# Antibody substitutions against a bacterial helix-turn-helix protein

The target is a bacterial helix-turn-helix domain protein: MAGIRAARLDRSPRLQRVLELLSDGRWYSTLDIVIGAGVCAVNSCIAELRANGIPVVCRRVGRERFEYRIGSSDGRA

The starting antibody Fv, with its heavy chain (HC) and light chain (LC) each numbered sequentially: VH: QVQLVQSGAEVKKPGASVKVSCKGSGYTFTHENIHWVRQAPGQRLEWIGEINPKSGTTRYNQKFKGRVTLTVDISASTAYMELSSLRSEDTAVYYCARSGGVIVFFDIWGQGTLVTVSS VL: DVVMTQSPLSLPVTPGEPASISCRSSQSLLNDLGLDSLNWYLQKPGQSPQLLIYGGKIRKSGVPDRFSGSGSGTDFTLKISRVEAEDVGVYYCMQTLQYPFTFGQGTKVEIK

Predicted complex (target, then binder):
Amino acid sequence: MAGIRAARLDRSPRLQRVLELLSDGRWYSTLDIVIGAGVCAVNSCIAELRANGIPVVCRRVGRERFEYRIGSSDGRA
Amino acid sequence: QVQLVQSGAEVKKPGASVKVSCKGSGYTFTHENIHWVRQAPGQRLEWIGEINPKSGTTRYNQKFKGRVTLTVDISASTAYMELSSLRSEDTAVYYCARSGGVIVFFDIWGQGTLVTVSS
Amino acid sequence: DVVMTQSPLSLPVTPGEPASISCRSSQSLLNDLGLDSLNWYLQKPGQSPQLLIYGGKIRKSGVPDRFSGSGSGTDFTLKISRVEAEDVGVYYCMQTLQYPFTFGQGTKVEIK
Repeated sequence: MAGIRAARLDRSPRLQRVLELLSDGRWYSTLDIVIGAGVCAVNSCIAELRANGIPVVCRRVGRERFEYRIGSSDGRA
Repeated sequence: QVQLVQSGAEVKKPGASVKVSCKGSGYTFTHENIHWVRQAPGQRLEWIGEINPKSGTTRYNQKFKGRVTLTVDISASTAYMELSSLRSEDTAVYYCARSGGVIVFFDIWGQGTLVTVSS
Repeated sequence: DVVMTQSPLSLPVTPGEPASISCRSSQSLLNDLGLDSLNWYLQKPGQSPQLLIYGGKIRKSGVPDRFSGSGSGTDFTLKISRVEAEDVGVYYCMQTLQYPFTFGQGTKVEIK
């Protein structure tokens, strides 16, 4: 990945908790991720998930407010 | 605490139908799909189908198509599996399990419902 | 249907020793998200299955770190670094790439 020092997804409980939260494909705010996954540095977790190849997409929903989800492909129930 | 609680064991005769319930609690019921899986004695697990509680969209294993119907009652946070035209080979433990729709894994399973079909 | 084949089907183990279970699929399980659509479950005696590994190699939160998944595409391995008495049961792999979802035959792990 492009020069980011990222924890490995298979060895990082915090990255795994964020991935598990996002697994339903819904949009989650930064605060939703802090609370739901029990993590502090959401931007870092998202960057590290991307470095592990997970297609996390982001949208802006207000002034300095962002939401995240897995950039979906179809074929899942 | 997140859990799925299923209805009790059933004994049926061939040709009858059975309806198994699966009540979810401790999470937002419409955020997760409900899958049904069965296990005949001494056999591997077998996927039956899934339902999206929000949309009602279903997907069935073609092996069971025409005999299985999956439904939900959102207000009761309960999913149902109905299997008709029962045969003795339908004797199995039937499980419900939940999964996210984008990344699929069954992280919570019901306790299982034994359905016995005997003549 | 995607065929899932496990080996061995029976695995007697000595407590404290490693164990390794193989799962092969009849086709690649790599999905559009860059993950393998492959899960590992443990069914302890008299219990419902419980999830250990998803995405081929990702340990579900709360699962002990002695469990690890590896492999990709068509060949996958579940390893238990030090088997404990509570690890006995039947281990299943499951693919979720194509409908219908399908399981391996199971690998029965027991203490000898």

All structures and binding effects here are computed predictions, not measurements.

## Round 1: HC Gly100Ser

What happens when HC Gly100, in CDR-H3, becomes serine?

Prediction: The variant is less likely to bind, by the model. Glycine brushes target Ser23 and Asp24, and with serine no reliable complex emerges. The loop may need glycine's small size or backbone freedom. The starting sequence remains the working design.

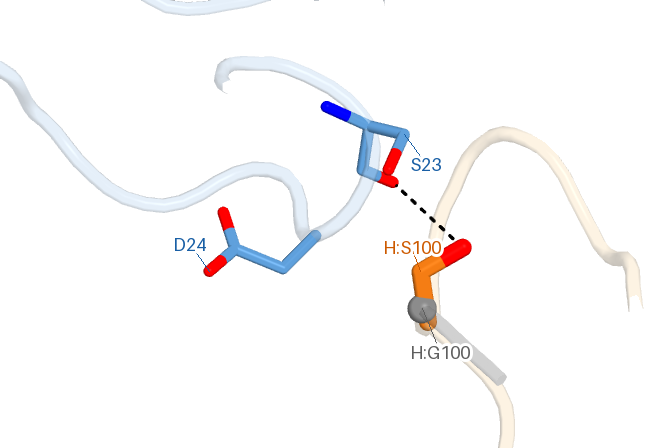
HC Gly100Ser, with the old side chain gray, the new one orange, and target Ser23 and Asp24 blue. Here and below, any dashes link polar atoms that lie close in one sampled model; a bond that most other predictions lack is treated as absent in the text.

## Round 2: LC Thr96Tyr

How does tyrosine fare in place of LC Thr96, in CDR-L3?

Prediction: It is expected to hurt. Threonine's backbone hydrogen-bonds to target Arg76, while the variant's placement is uncertain. Tyrosine has the same backbone atoms, so its bulk may be disturbing the loop. Threonine stays.

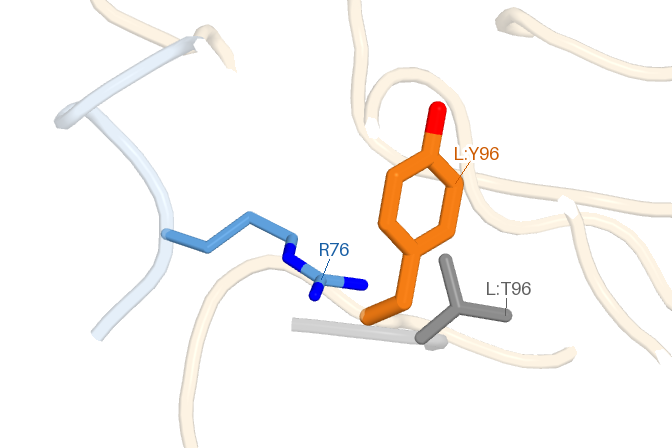
LC Thr96Tyr beside target Arg76.

## Round 3: HC Asn33Val, HC Gly100Asn and LC Tyr99Trp

What if these positions in CDR-H1, CDR-H3 and CDR-L3 change together?

Prediction: Predicted binding is reduced. HC Asn33 grazes target Ala77, HC Gly100 target Ser23 and Asp24, and LC Tyr99 target Arg76. Such faint contacts explain little, and the variant has no dependable pose. No single substitution can be blamed, and none is kept.

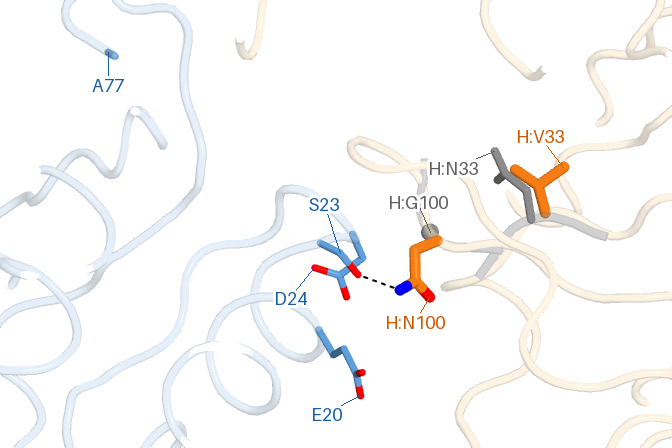
HC Gly100Asn and HC Asn33Val with target Glu20, Ser23, Asp24 and Ala77.

## Round 4: LC Leu33Tyr

What does tyrosine do in place of LC Leu33, in CDR-L1?

Prediction: This variant is predicted to bind far worse. Leucine rests against target Pro55 and Ile70, a nonpolar patch suited to its branched side chain. The model cannot place the variant confidently, perhaps because the longer, rigid ring does not fit. Leucine remains.

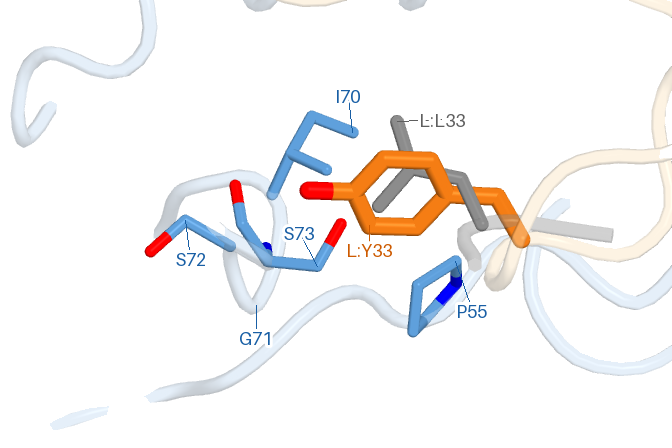
LC Leu33Tyr overlaid on the earlier design's pose, with target Pro55, Ile70, Gly71, Ser72 and Ser73.

## Round 5: LC Tyr54Gly, LC Thr96Asp and LC Leu97Ile

What follows when one framework substitution accompanies two in CDR-L3?

Prediction: The combination is expected to hurt greatly. LC Tyr54, in the framework, lies against target Leu19 and Glu20 and hydrogen-bonds to the latter. The backbones of LC Thr96 and LC Leu97 hydrogen-bond to target Arg76. No convincing complex remains. Losing the ring is a plausible cause, though this round cannot isolate it, and all three substitutions are dropped.

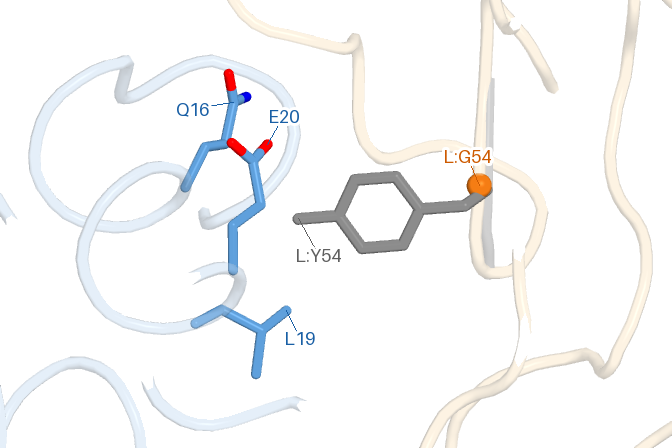
LC Tyr54Gly overlaid on the earlier design's pose, with target Gln16, Leu19 and Glu20.

## Round 6: LC Leu33Ser

How does a small, polar serine compare with LC Leu33?

Prediction: Predicted binding is reduced, though less than with tyrosine. The pose is again uncertain, but serine probably covers target Pro55 and Ile70 poorly. The two variants suggest a preference for a medium-sized hydrophobic side chain, and leucine is retained.

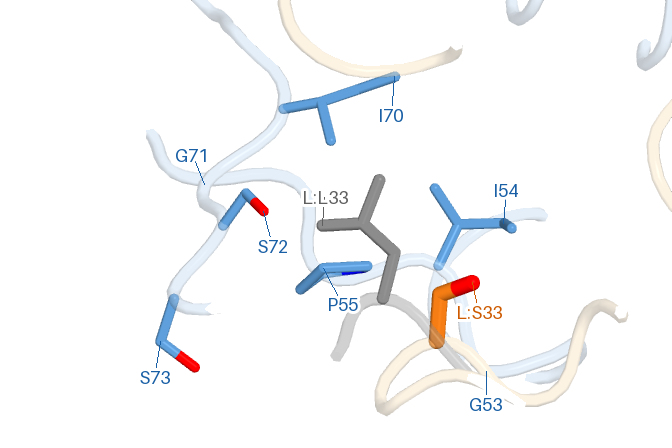
LC Leu33Ser among target residues including Ile54, Pro55 and Ile70.

## Round 7: LC Ser61Glu

What is the effect of glutamate at LC Ser61, in CDR-L2?

Prediction: By the model, this variant is much less likely to bind. Serine hydrogen-bonds to target Glu20 through both backbone and side chain. Glutamate removes the hydroxyl donor and would put two negative charges together, which may explain why no credible pose is found. Serine stays.

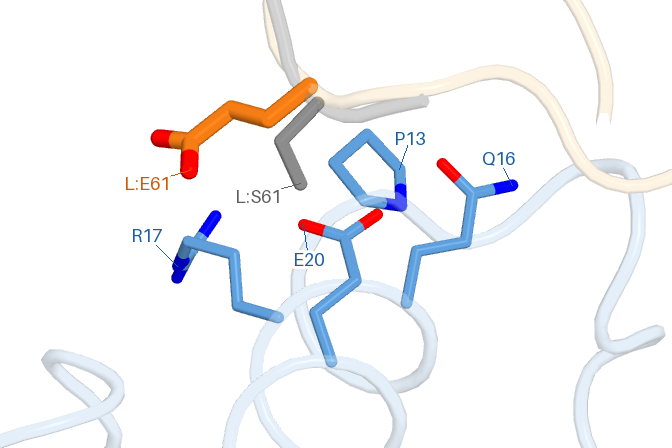
LC Ser61Glu overlaid on the earlier design's pose, with target Pro13, Gln16, Arg17 and Glu20.

## Round 8: HC Gly101Arg

What happens when HC Gly101, in CDR-H3, becomes arginine?

Prediction: Predicted binding is improved. Glycine only skims target Ser23, Asp24, Arg76 and Ala77, whereas arginine forms a backbone-to-backbone hydrogen bond with target Ser23. Neighbouring HC Val102 loses its packing against target Asp24. No salt bridge appears, so the gain may come from a less flexible loop. HC Arg101 joins the working design.

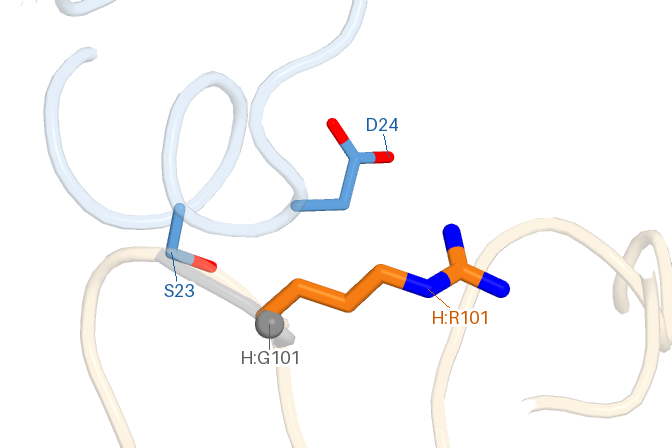
HC Gly101Arg beside target Ser23 and Asp24.

## Round 9: LC Asp32Leu

What comes of exchanging LC Asp32, in CDR-L1, for leucine?

Prediction: The exchange is expected to hurt. Aspartate sits near the similarly charged target Asp74, and leucine makes no consistent target contact. Relieving repulsion would ordinarily help, so the contacts do not explain this result. Leucine is not adopted.

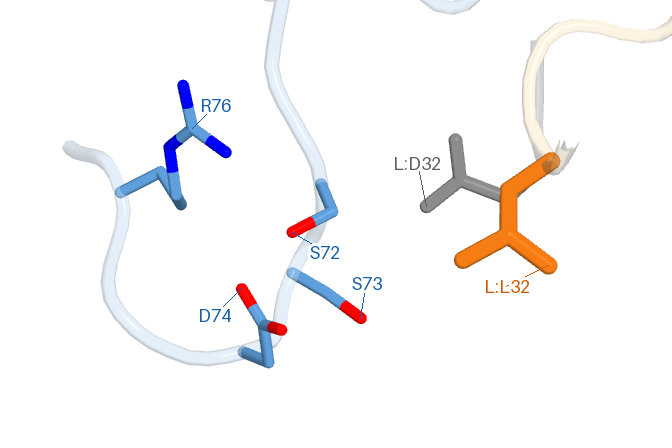
LC Asp32Leu with target Ser72, Ser73, Asp74 and Arg76.

## Round 10: HC Phe105Asp

How does aspartate serve in place of HC Phe105, in CDR-H3?

Prediction: Predicted binding is sharply reduced. Phenylalanine presses against target Glu20 and Ser23, while the variant has no well-defined placement. Aspartate probably both sacrifices that packing and repels the target's glutamate. The ring is kept.

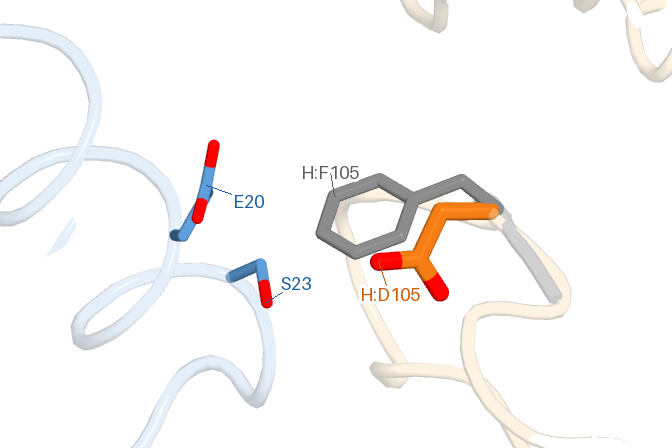
HC Phe105Asp overlaid on the earlier design's pose, with target Glu20 and Ser23.

## Round 11: HC Ile103Phe, LC Ile58Val and LC Ser61Thr

What do three substitutions that preserve hydrophobic or polar character do together?

Prediction: The variant is predicted to bind worse. In CDR-H3, HC Phe103 still meets target Leu19, Ser23 and Ile70, but lacks isoleucine's backbone hydrogen bond with that serine. LC Val58 keeps contact with target Leu9 and Gln16. LC Thr61 preserves both bonds to target Glu20 and adds packing against target Arg17. The lost backbone bond may matter, but the effects cannot be separated. None carries forward.

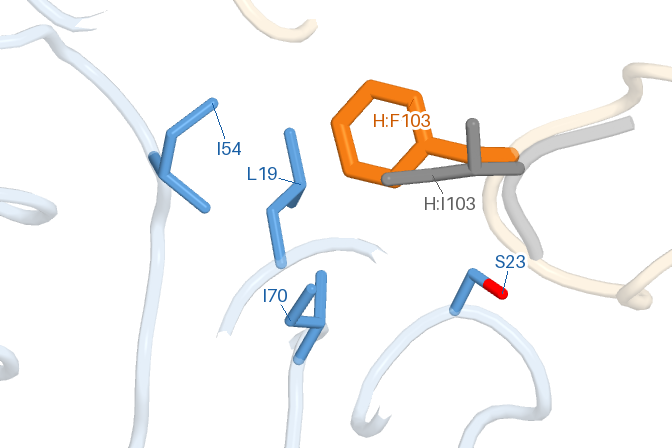
HC Ile103Phe with target Leu19, Ser23, Ile54 and Ile70.

## Round 12: LC Ile58His

What if histidine replaces LC Ile58, in CDR-L2?

Prediction: It is expected to hurt substantially. Isoleucine nestles against target Leu9 and Gln16, and with histidine the model finds no trustworthy arrangement. A polar ring may be a poor partner for the target's leucine. Isoleucine stays.

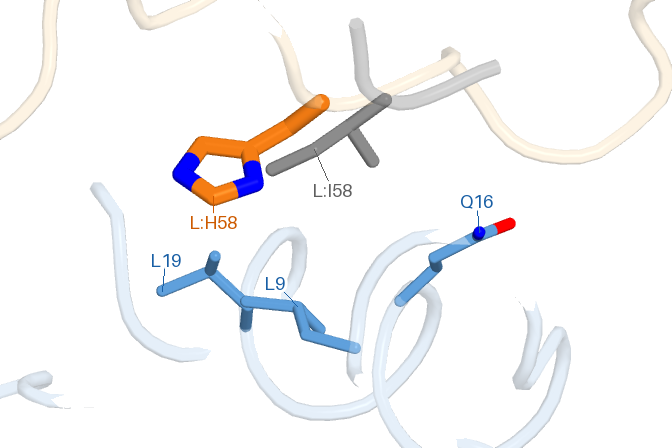
LC Ile58His with target Leu9, Gln16 and Leu19.

## Round 13: LC Tyr54Arg

How does arginine compare with the framework's LC Tyr54?

Prediction: The variant is far less likely to bind, by the model. Tyrosine covers target Leu19 and Glu20 while hydrogen-bonding to the glutamate. Arginine could in principle pair with that acid, yet yields no reliable complex, suggesting that charge cannot replace the ring's fit. Tyrosine remains.

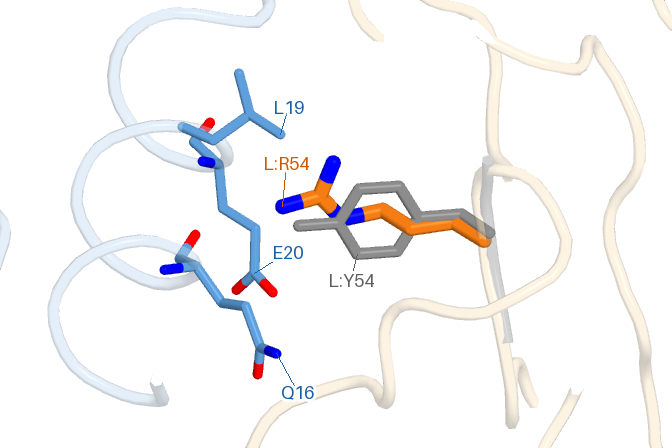
LC Tyr54Arg overlaid on the earlier design's pose, with target Gln16, Leu19 and Glu20.

## Round 14: LC Arg59Leu

What does leucine do in place of LC Arg59, in CDR-L2?

Prediction: It is expected to help. Arginine lightly touches target Gln16 and Glu20, and leucine does the same while also grazing target Asp10. So small a difference does not account for the gain. LC Leu59 enters the working design.

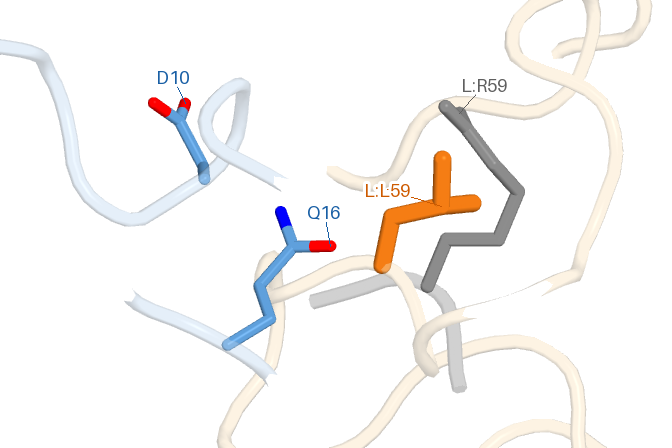
LC Arg59Leu near target Asp10 and Gln16.

## Round 15: HC Glu32Asn, LC Asp32Ser and LC Leu59Pro

What happens when acids in CDR-H1 and CDR-L1 turn neutral and CDR-L2 takes a proline?

Prediction: This variant is predicted to bind better. HC Asn32 brushes target Asp24 without glutamate's like charge. LC Ser32 has no lasting contact, where aspartate grazes target Ser73. LC Pro59 turns leucine's faint contacts with target Asp10 and Gln16 into packing, and HC Val102 gains packing against target Ser23. Less repulsion and a stiffer loop may both contribute, but no substitution earns the credit alone. All three are kept.

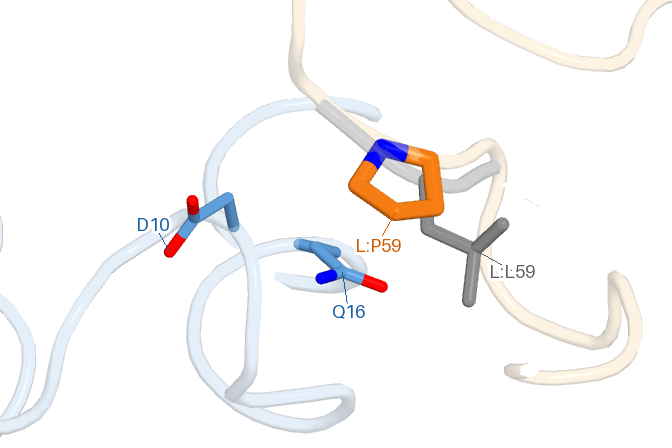
LC Leu59Pro near target Asp10 and Gln16.

## Round 16: HC Gly100Asn, HC Val102Arg and LC Ile58Phe

What follows from larger residues at these positions in CDR-H3 and CDR-L2?

Prediction: Predicted binding is reduced. HC Asn100 presses on target Ser23 and Asp24, which glycine only brushes, and hydrogen-bonds to the serine. HC Arg102 keeps valine's backbone bond to target Ser23, bonds to the backbone of target Ile70 and reaches target Gly71 and Ser72, but approaches the positive target Arg69. LC Phe58 extends its contacts from target Leu9 to target Asp10, Gln16 and Leu19.

Meanwhile, HC Arg101 loses its bond to target Ser23, and target Glu20 loses both HC Phe105's packing and LC Tyr54's hydrogen bond. Together, the larger residues seem to displace more valuable contacts than they add. None is kept.

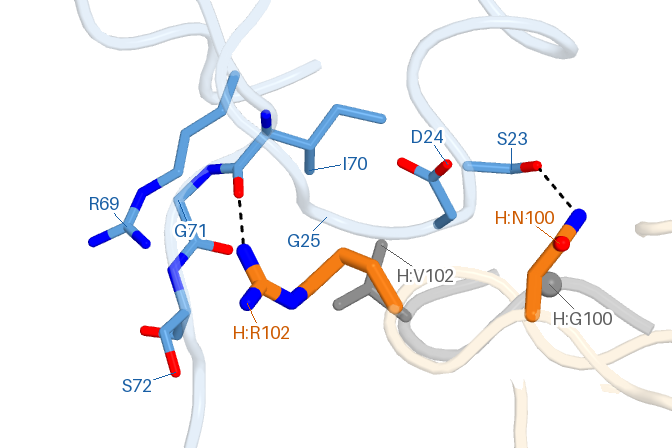
HC Val102Arg and HC Gly100Asn with target residues including Ser23, Asp24, Arg69 and Ile70.

## What the predictions favor

The best design carries HC Glu32Asn, HC Gly101Arg, LC Asp32Ser and LC Arg59Pro. It is predicted to bind far better than the start, with moderate confidence in its modelled interface.

Its sequence: VH: QVQLVQSGAEVKKPGASVKVSCKGSGYTFTHNNIHWVRQAPGQRLEWIGEINPKSGTTRYNQKFKGRVTLTVDISASTAYMELSSLRSEDTAVYYCARSGRVIVFFDIWGQGTLVTVSS VL: DVVMTQSPLSLPVTPGEPASISCRSSQSLLNSLGLDSLNWYLQKPGQSPQLLIYGGKIPKSGVPDRFSGSGSGTDFTLKISRVEAEDVGVYYCMQTLQYPFTFGQGTKVEIK

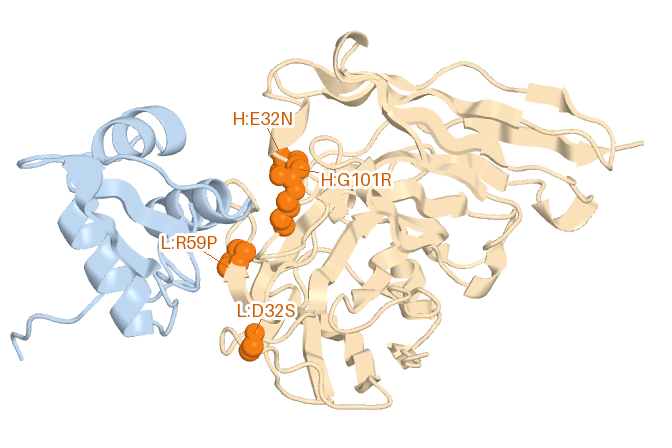
The final complex, with the target pale blue, the binder pale orange and side chains that differ from the start as orange spheres.

The predictions favor a binder that surrounds Leu19, Glu20 and Ser23 on the target's helix. Target Glu20 takes aromatic packing from LC Tyr54 and HC Phe105, hydrogen bonds from LC Tyr54 and LC Ser61, and a salt bridge from LC Lys60. Target Ser23 pairs with the backbones of HC Arg101, Val102 and Ile103, with glycine preferred just before them at HC position 100.

Around this centre, they favor aliphatic side chains: LC Leu33 against target Pro55 and Ile70, and LC Ile58 against target Leu9. HC His31 on target Arg26 and LC Leu35 on target Ile54 also make contact but, like LC Lys60, are untested. A nonpolar residue suits LC position 59, while neutral polar residues at position 32 of both chains are supported only in combination.

The predictions argue against acids near target Glu20, removing either aromatic ring there, polar replacements at the aliphatic contacts, and added bulk that costs existing hydrogen bonds.